The site on this target, a K Homology domain-containing protein from Nitrososphaeria, posed a problem of mixed chemistry. Nonpolar side chains on its helices and strands lay among acidic and basic ones, so a binder had to cover the former without stranding the latter away from water. All structures and binding effects described here were predicted by computation, and none was measured in a laboratory.

Target sequence: MALKMDIKIPKERVGALIGKGGRIKEALEEFCNVLVEVDSESGQITVSTEDQTNIVGLTRVIDVVKAIGRGFSYERAKALLDEEYALDIIDLTDYAGKSESNLIRIKGRIIGAEGKARRIIEELTDTYISVYGHTVAIIGTVDDIKAAREAIETLAQGSQHKTVYDRLQKRRTRLKLERLQLWERREKI

Starting binder sequence: MSEEIKKLKKELEELQEELVELAKEYIETQPDNYIERIKLFRKLVKLQKKVIELEKELEEAEKEEKK

This is the structural model for those sequences.
């Protein structure tokens, strides 16, 4: 019995999913023995398998497709094939409501001049971040996603960038110290 | 078919159905509920390991019966 899962992505993202010569689509199909069917006109993606030996792998492929749909390149989205990484998607309409101008303003705060705000958050949290349409998508480990999400939500609510960056820098410093202390303890034993 | 093989096949079928339903739930969980998605994903991984182990047990039992 075939297992089928349906995903819709923006039709303009379909090319990024397929890749040159179908290379990305093929890589995903080979990862866990699935068929990826693409309707370019609608953006409807159907992922199916007759071989249910790797259902976890299927969910990884589906998360990669979702990430590409939220504006990630395959090079970043493929991190999701590793079970350590997760995808989180924030709906910015939760902060902007129905206002298009408010959405544009909030997106601008998260991206920053020439993408600087986004890149600072990525560096401080070890995440990948994509602002696309009405969403912000985050790829990272669970704890890193939590920090990045809180930073993005705080910016969306109107807080100053400096406040967000200072909090993230303190977190990164604390985590480095905790790793050194744990590592030193194991070394002495 | 031995009773052991019948029991293993039934158990495998039940676990596989559970795994598929859990995968559907994982995929359908809304983006803004990422804590729930992580919990579901961890359940998926654990359940798939059980299925793989049971498949190995079934293969060994079927091999012994054919001797």
């Amino acid at each position: 019995m075939a297992l089928k899962m349906d995903i819709k992505i923006p039709k303009e993202r379909v090319g990024a999913l397929i890749g040159k010569g179908g290379r990305i689509k093929e890589a995903l199909e080979e990862f866990c023995n699935v068929l990826v069917e693409v309707d370019s006109e609608s953006g409807q993606i159907t992922v199916s398998t007759e071989d249910q030996t790797n259902i976890v792998g299927l969910t990884r492929v589906i998360d990669v497709v979702k990430a590409i749909g939220r504006g990630f390149s395959y090079e970043r989205a493929k991190a999701l094939l590793d079970e350590e990484y997760a995808l989180d998607i924030i709906d910015l309409t939760d902060y902007a409501g129905k206002s298009e101008s408010n959405l544009i303003r909030i997106k601008g705060r998260i991206i920053g001049a020439e993408g600087k705000a986004r890149r600072i958050i990525e560096e401080l949290t070890d995440t990948y971040i994509s602002v696309y349409g009405h969403t912000v998508a985050i790829i990272g480990t669970v704890d890193d996603i939590k920090a990045a999400r809180e930073a993005i939500e705080t910016l969306a609510q109107g807080s100053q960038h400096k406040t967000v960056y200072d909090r993230l820098q303190k977190r990164r410093t604390r985590l480095k110290l905790e790793r050194l202390q744990l590592w030193e303890r194991r070394e002495k034993i | 078919m031995s009773e052991e093989i019948k029991k293993l096949k039934k158990e495998l079928e039940e676990l596989q159905e559970e795994l598929v339903e859990l995968a559907k739930e994982y995929i359908e969980t809304q983006p803004d509920n990422y804590i729930e998605r992580i919990k579901l994903f961890r359940k998926l991984v654990k359940l798939q390991k059980k299925v793989i182990e049971l498949e190995k047990e079934l293969e060994e039992a079927e091999k012994e019966e054919k001797k």

The starting minibinder had 67 residues and presented two helices joined by a loop. Each design was made from, and compared with, the best one so far, called the parent.

The first design carried P31→Y, and predicted affinity rose. In the binder's loop, proline had packed only against target I89. Tyrosine kept that contact, extended it to target K66 and L87, and hydrogen-bonded to target D63. An aromatic ring tipped with a hydroxyl probably suited this meeting of nonpolar and charged surface. The design became the parent.

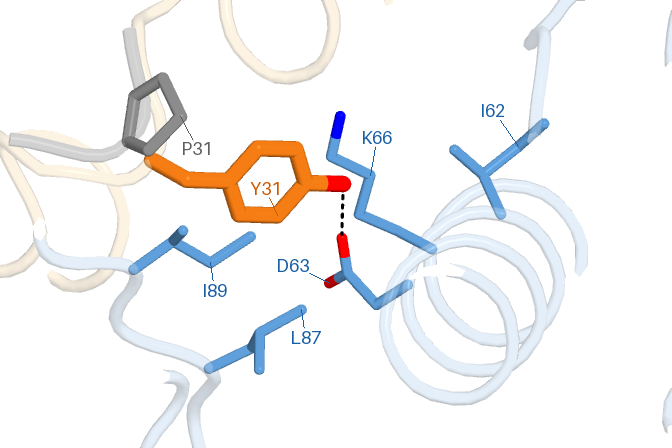
P31→Y near target D63, K66, L87 and I89, with the old side chain gray, the new one orange and target residues blue. Only one of the repeated predictions is pictured each time, with dashes for its possible hydrogen bonds; the text follows the consensus of the predictions, so the two can differ.

With Y31→H + I38→V + R42→Y + V45→A, predicted affinity fell sharply. Histidine retained the loop's packing but exchanged the hydrogen bond to target D63 for bonds to target K66 and the L87 backbone. In the second helix, the smaller valine lost target A86, alanine barely reached target V56, and the new tyrosine found no stable partner. Thinner packing and the lost D63 bond were both plausible causes.

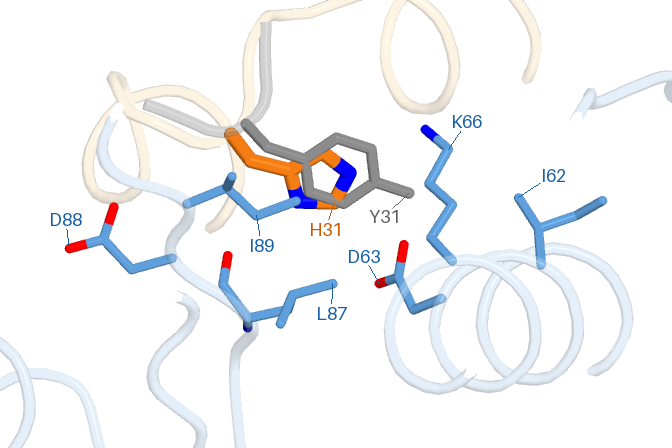
Y31→H beside target D63, K66 and L87.

Y31→F + R37→Y + I52→V had a strongly negative predicted effect. No reliable binding pose emerged, so only the parent's contacts could be interpreted. The edits removed both the hydroxyl and the positive charge that had engaged target D63, which may have left that carboxylate poorly compensated. They also shortened a side chain resting on target T53.

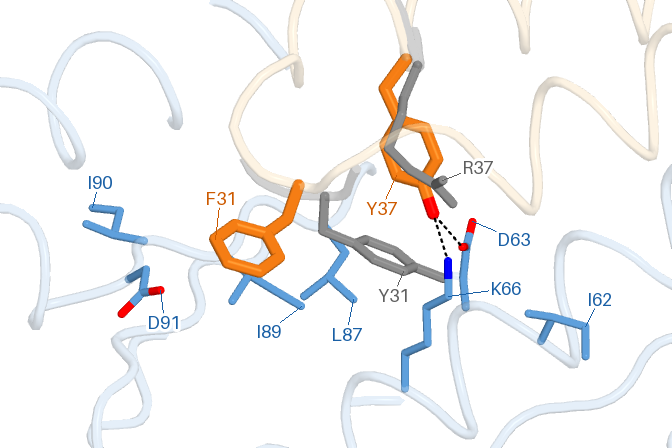
Y31→F + R37→Y around target D63, K66 and I89.

For I35→D alone, predicted affinity was lower. This second-helix isoleucine had made no persistent contact, and aspartate only grazed target K146, forming no salt bridge. Elsewhere, binder I27 and I38 lost their packing on target T59 and A86 while hydrogen bonds shifted, so the cost may have been indirect.

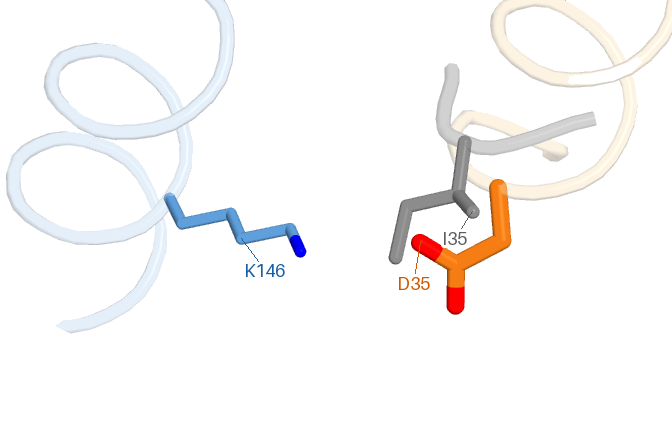
I35→D next to target K146.

The modelled interface deteriorated severely with I27→V + Y31→S + Y34→R + Q48→Y, and the binder could not be placed with confidence. In the parent, binder I27 had covered target M5, T59 and I62, the two tyrosines had flanked target residues 87–89, and Q48 had hydrogen-bonded to the backbone of target T53, I55 and V56. Arginine also risked repulsion from target R149. No single edit could be blamed.

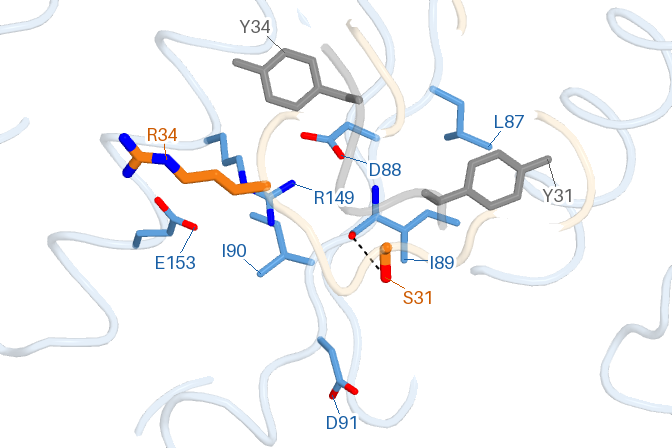
Y31→S + Y34→R near target L87, D88, I89 and R149.

L12→F + K24→F + Y34→L + I38→W gave higher predicted affinity. On the first helix, F12 reached target T53, which leucine had not, and F24 covered target L3 as well as M5. On the second, L34 kept target D88 and I145 while trading R149 for V142, against which W38 also lay. Binder I35 now packed on target K146. Broader nonpolar coverage was a likely explanation, though the edits were not separated, and all four passed into the new parent.

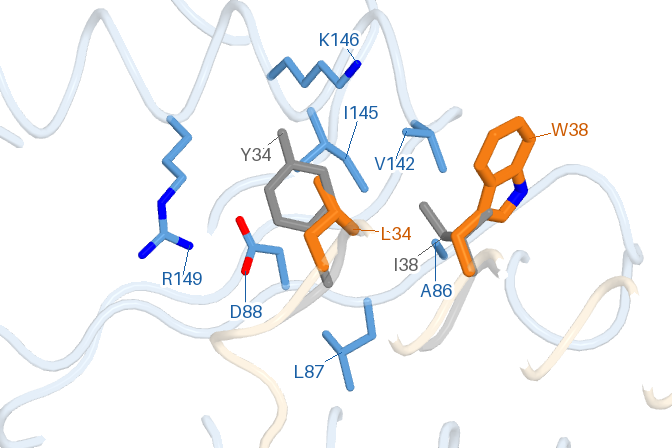
Y34→L + I38→W among target D88, V142, I145 and R149.

Predicted affinity dropped steeply with Y31→F + F41→V + V51→I. Phenylalanine still packed on target K66, L87 and I89, but it had no hydroxyl for target D63, and a backbone hydrogen bond to I89 disappeared. Valine scarcely filled the space that binder F41 had occupied among target V56, R60 and E83, and binder I51 lost target T53. The result was consistent with a role for the hydroxyl, without isolating it.

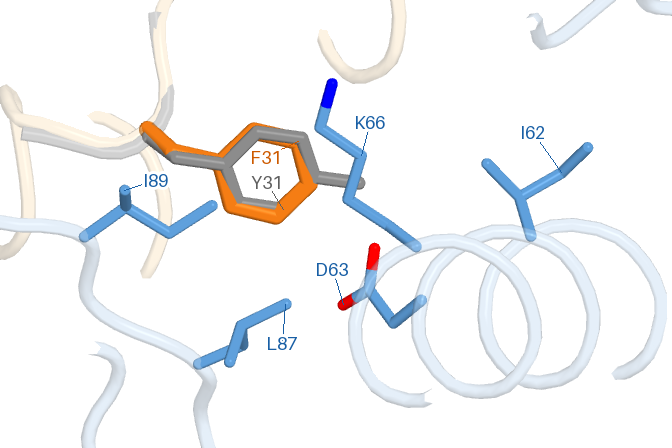
Y31→F facing target D63, K66, L87 and I89.

V20→I left predicted affinity essentially unchanged. The first-helix valine had touched target L3 and I55, whereas isoleucine touched only L3. The extra carbon apparently bought no useful packing, and the parent was retained.

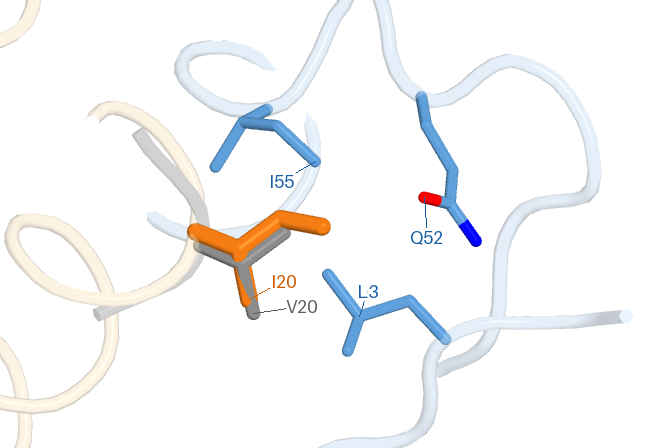
V20→I near target L3 and I55.

The predicted effect of L19→E + L34→K + W38→L + L44→W was strongly negative, and no credible pose was found. Charges replaced leucines that had covered target I55, V142 and I145, where burial would be expected to cost hydration. The side chain on target V142 at binder position 38 also shrank, and tryptophan may have crowded target V56 and T59.

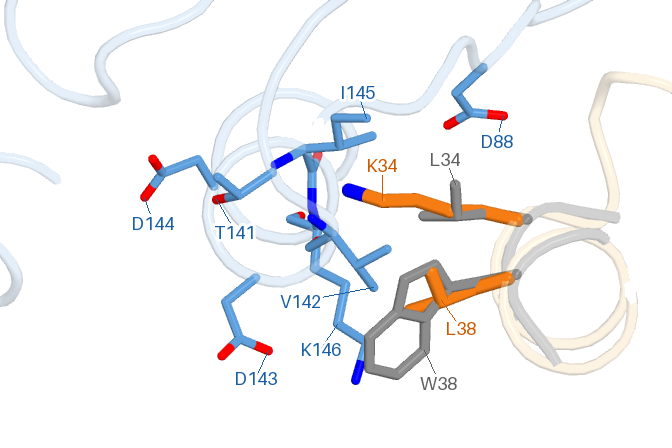
L34→K + W38→L, laid onto the parent's pose, near target D88, V142 and I145.

With L34→M + L44→Y + Q48→L + V51→S, predicted affinity was far lower, again without a dependable pose. Leucine could not reproduce the hydrogen bonds from the binder's Q48 amide to target residues 53–56. Tyrosine added bulk against target V56 and T59, and serine offered target T53 less nonpolar surface. Any of these could have outweighed the chemically mild change to methionine.

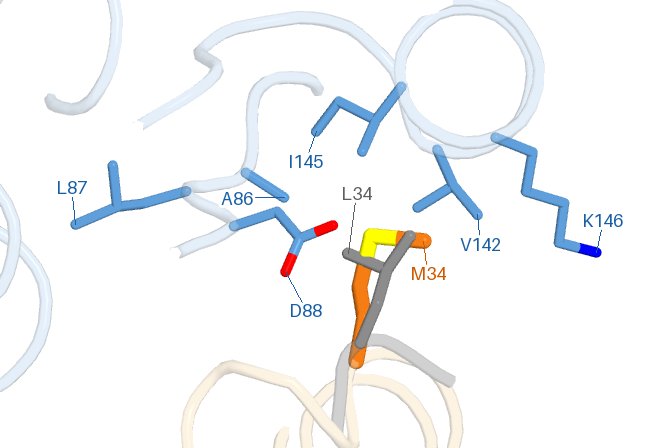
L34→M beside target D88, V142 and I145.

The modelled interface improved with Q16→L + A23→G + L44→I. On the first helix, L16 gave up a hydrogen bond to the backbone of target Q52 but packed on both Q52 and T53, and binder L19 also gained T53. On the second, I44 lay against target I55 rather than V56 and T59. Glycine, like alanine, made only marginal contact. Closer packing around target T53 and I55 may have outweighed contacts lost by binder V20 and I27. All three edits were carried forward.

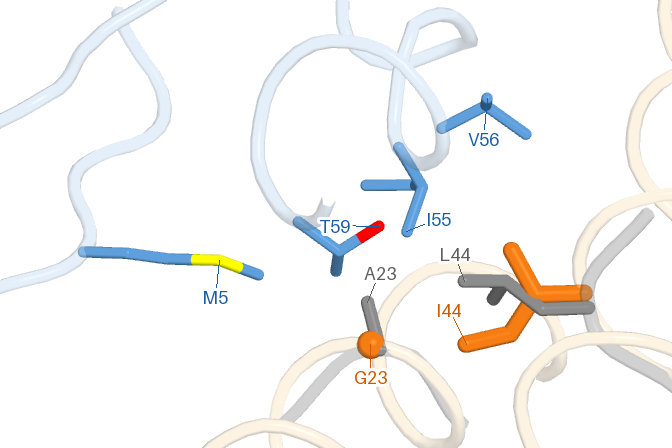
L44→I + A23→G near target M5, I55, V56 and T59.

I35→D, applied to this parent, produced no appreciable change in predicted affinity. Aspartate now formed a salt bridge with target K146, replacing the packing of isoleucine, and the exchange appeared to be even. The edit was not kept. Its different outcome in the earlier parent suggested that its effect depended on the surrounding residues.

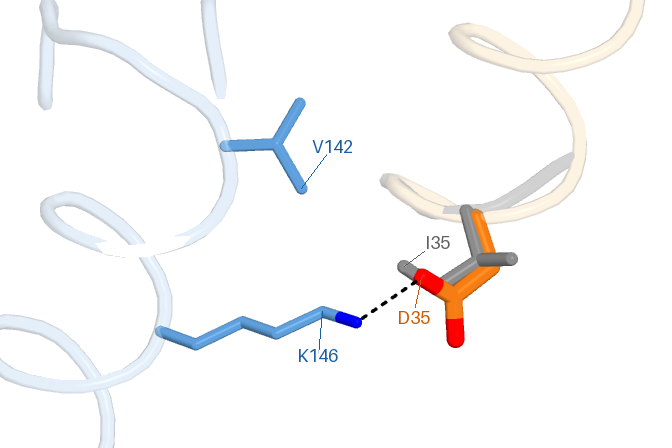
I35→D with target V142 and K146.

Predicted affinity held steady with K9→R + Y26→L + Q30→P, and the parent stood. Binder positions 9 and 30 had no lasting target contact before or after. Leucine kept the first-helix packing on target T59 but lost the tyrosine's hydrogen bonds to target R60 and D63. Those bonds seemed dispensable, perhaps because binder Y31 and R37 still engaged D63.

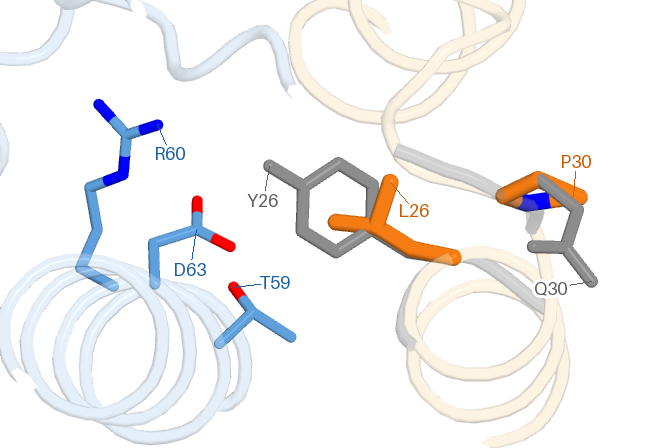
Y26→L + Q30→P near target T59, R60 and D63.

The predicted effect of D32→G was neutral, and the edit was not adopted. Both residues only brushed target D88, I89 and R149, so this position in the binder's loop probably contributed little through its side chain.

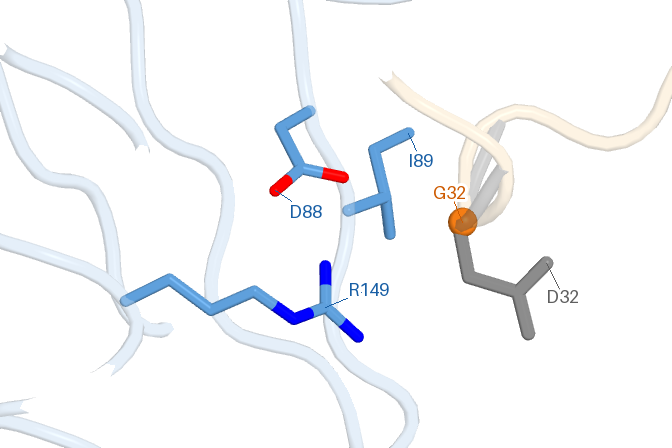
D32→G near target D88, I89 and R149.

Predicted affinity fell a long way with L16→A + L19→E + Y26→F + I27→P, and the pose became uncertain. Alanine shortened the side chain on target Q52 and T53, glutamate put a charge where leucine had covered target T53 and I55, and phenylalanine lacked the hydroxyl for target R60 and D63. Proline, replacing a contact with target M5, may also have distorted the first helix.

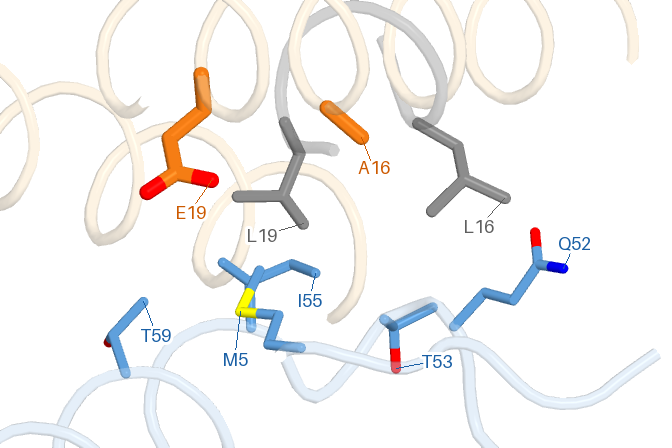
L19→E + L16→A, laid onto the parent's pose, near target Q52, T53 and I55.

For L16→F + D32→Y + I44→F, the modelled interface deteriorated greatly and no trustworthy pose remained. Rings replaced the aliphatic side chains on target Q52, T53 and I55, and a third entered the binder's loop. Crowding was a reasonable inference, since the earlier designs with an aromatic residue at binder position 44 had fared similarly, although each included other edits.

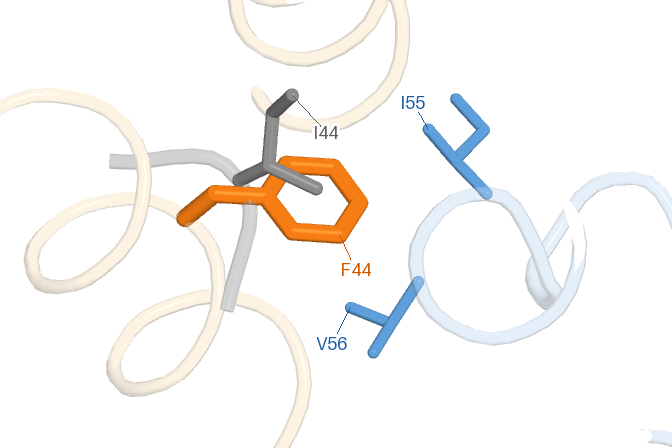
I44→F next to target I55 and V56.

W38→H + F41→L + E55→R made little difference to predicted affinity and was not carried forward. Histidine kept target V142 but lost E84 and A86, while leucine kept target R60 and E83 but lost V56. Farther along the second helix, binder R55 gained a salt bridge to target D51 and a hydrogen bond to target T53, which may have offset the reduced packing.

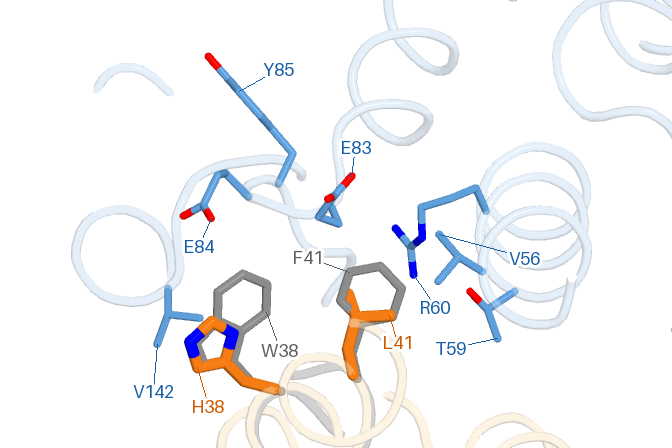
F41→L + W38→H among target V56, R60, E83, E84 and V142.

With V51→P, predicted affinity was lower. Valine had packed on target T53, which proline hardly touched, and proline's missing amide hydrogen probably disturbed the second helix. Renewed packing of binder I27 on target T59 and I62 did not make up the difference.

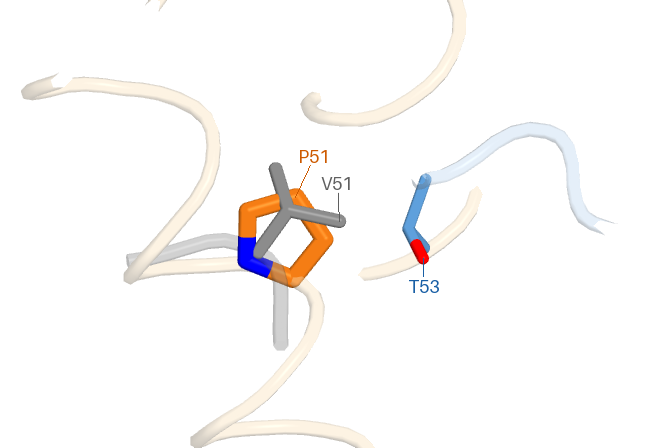
V51→P beside target T53.

The best design was therefore the one produced by Q16→L + A23→G + L44→I, which also inherited P31→Y and L12→F + K24→F + Y34→L + I38→W. Its predicted affinity was far higher than that of the starting binder, and its interface was modelled with confidence.

Final binder sequence: MSEEIKKLKKEFEELLEELVELGFEYIETQYDNLIERWKLFRKIVKLQKKVIELEKELEEAEKEEKK

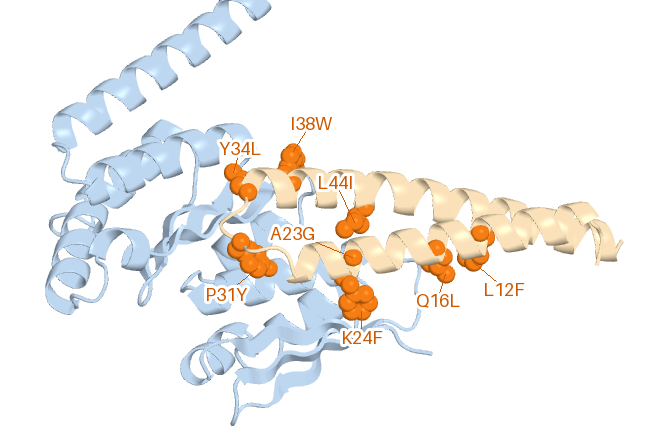
The final complex, with the target pale blue, the binder pale orange and side chains that differ from the start as orange spheres.

Overall, the predictions favored broad nonpolar coverage with a few well-placed polar groups. Tyrosine at binder position 31, the only improvement traced to a single edit, lay across target K66, L87 and I89 and shared target D63 with binder R37. Binder Q48 supplied an amide to the backbone of target I55 and V56. Around these, the preferred binder set F12, L16, L19, I44 and V51 against the target's Q52–I55 stretch, V20 and F24 against target L3 and M5, L34 and W38 over target I145 and V142, and F41 among target V56, R60 and E83. Binder positions 9, 26, 30 and 32 accepted the changes tried.

The predictions disfavored proline at binder position 51 and gave no advantage to aspartate at 35. On the weaker evidence of combined edits, they also argued against replacing Y31 or Q48, placing charges at binder positions 19 or 34, shrinking 41 to valine, putting proline at 27, or introducing an aromatic ring at 44.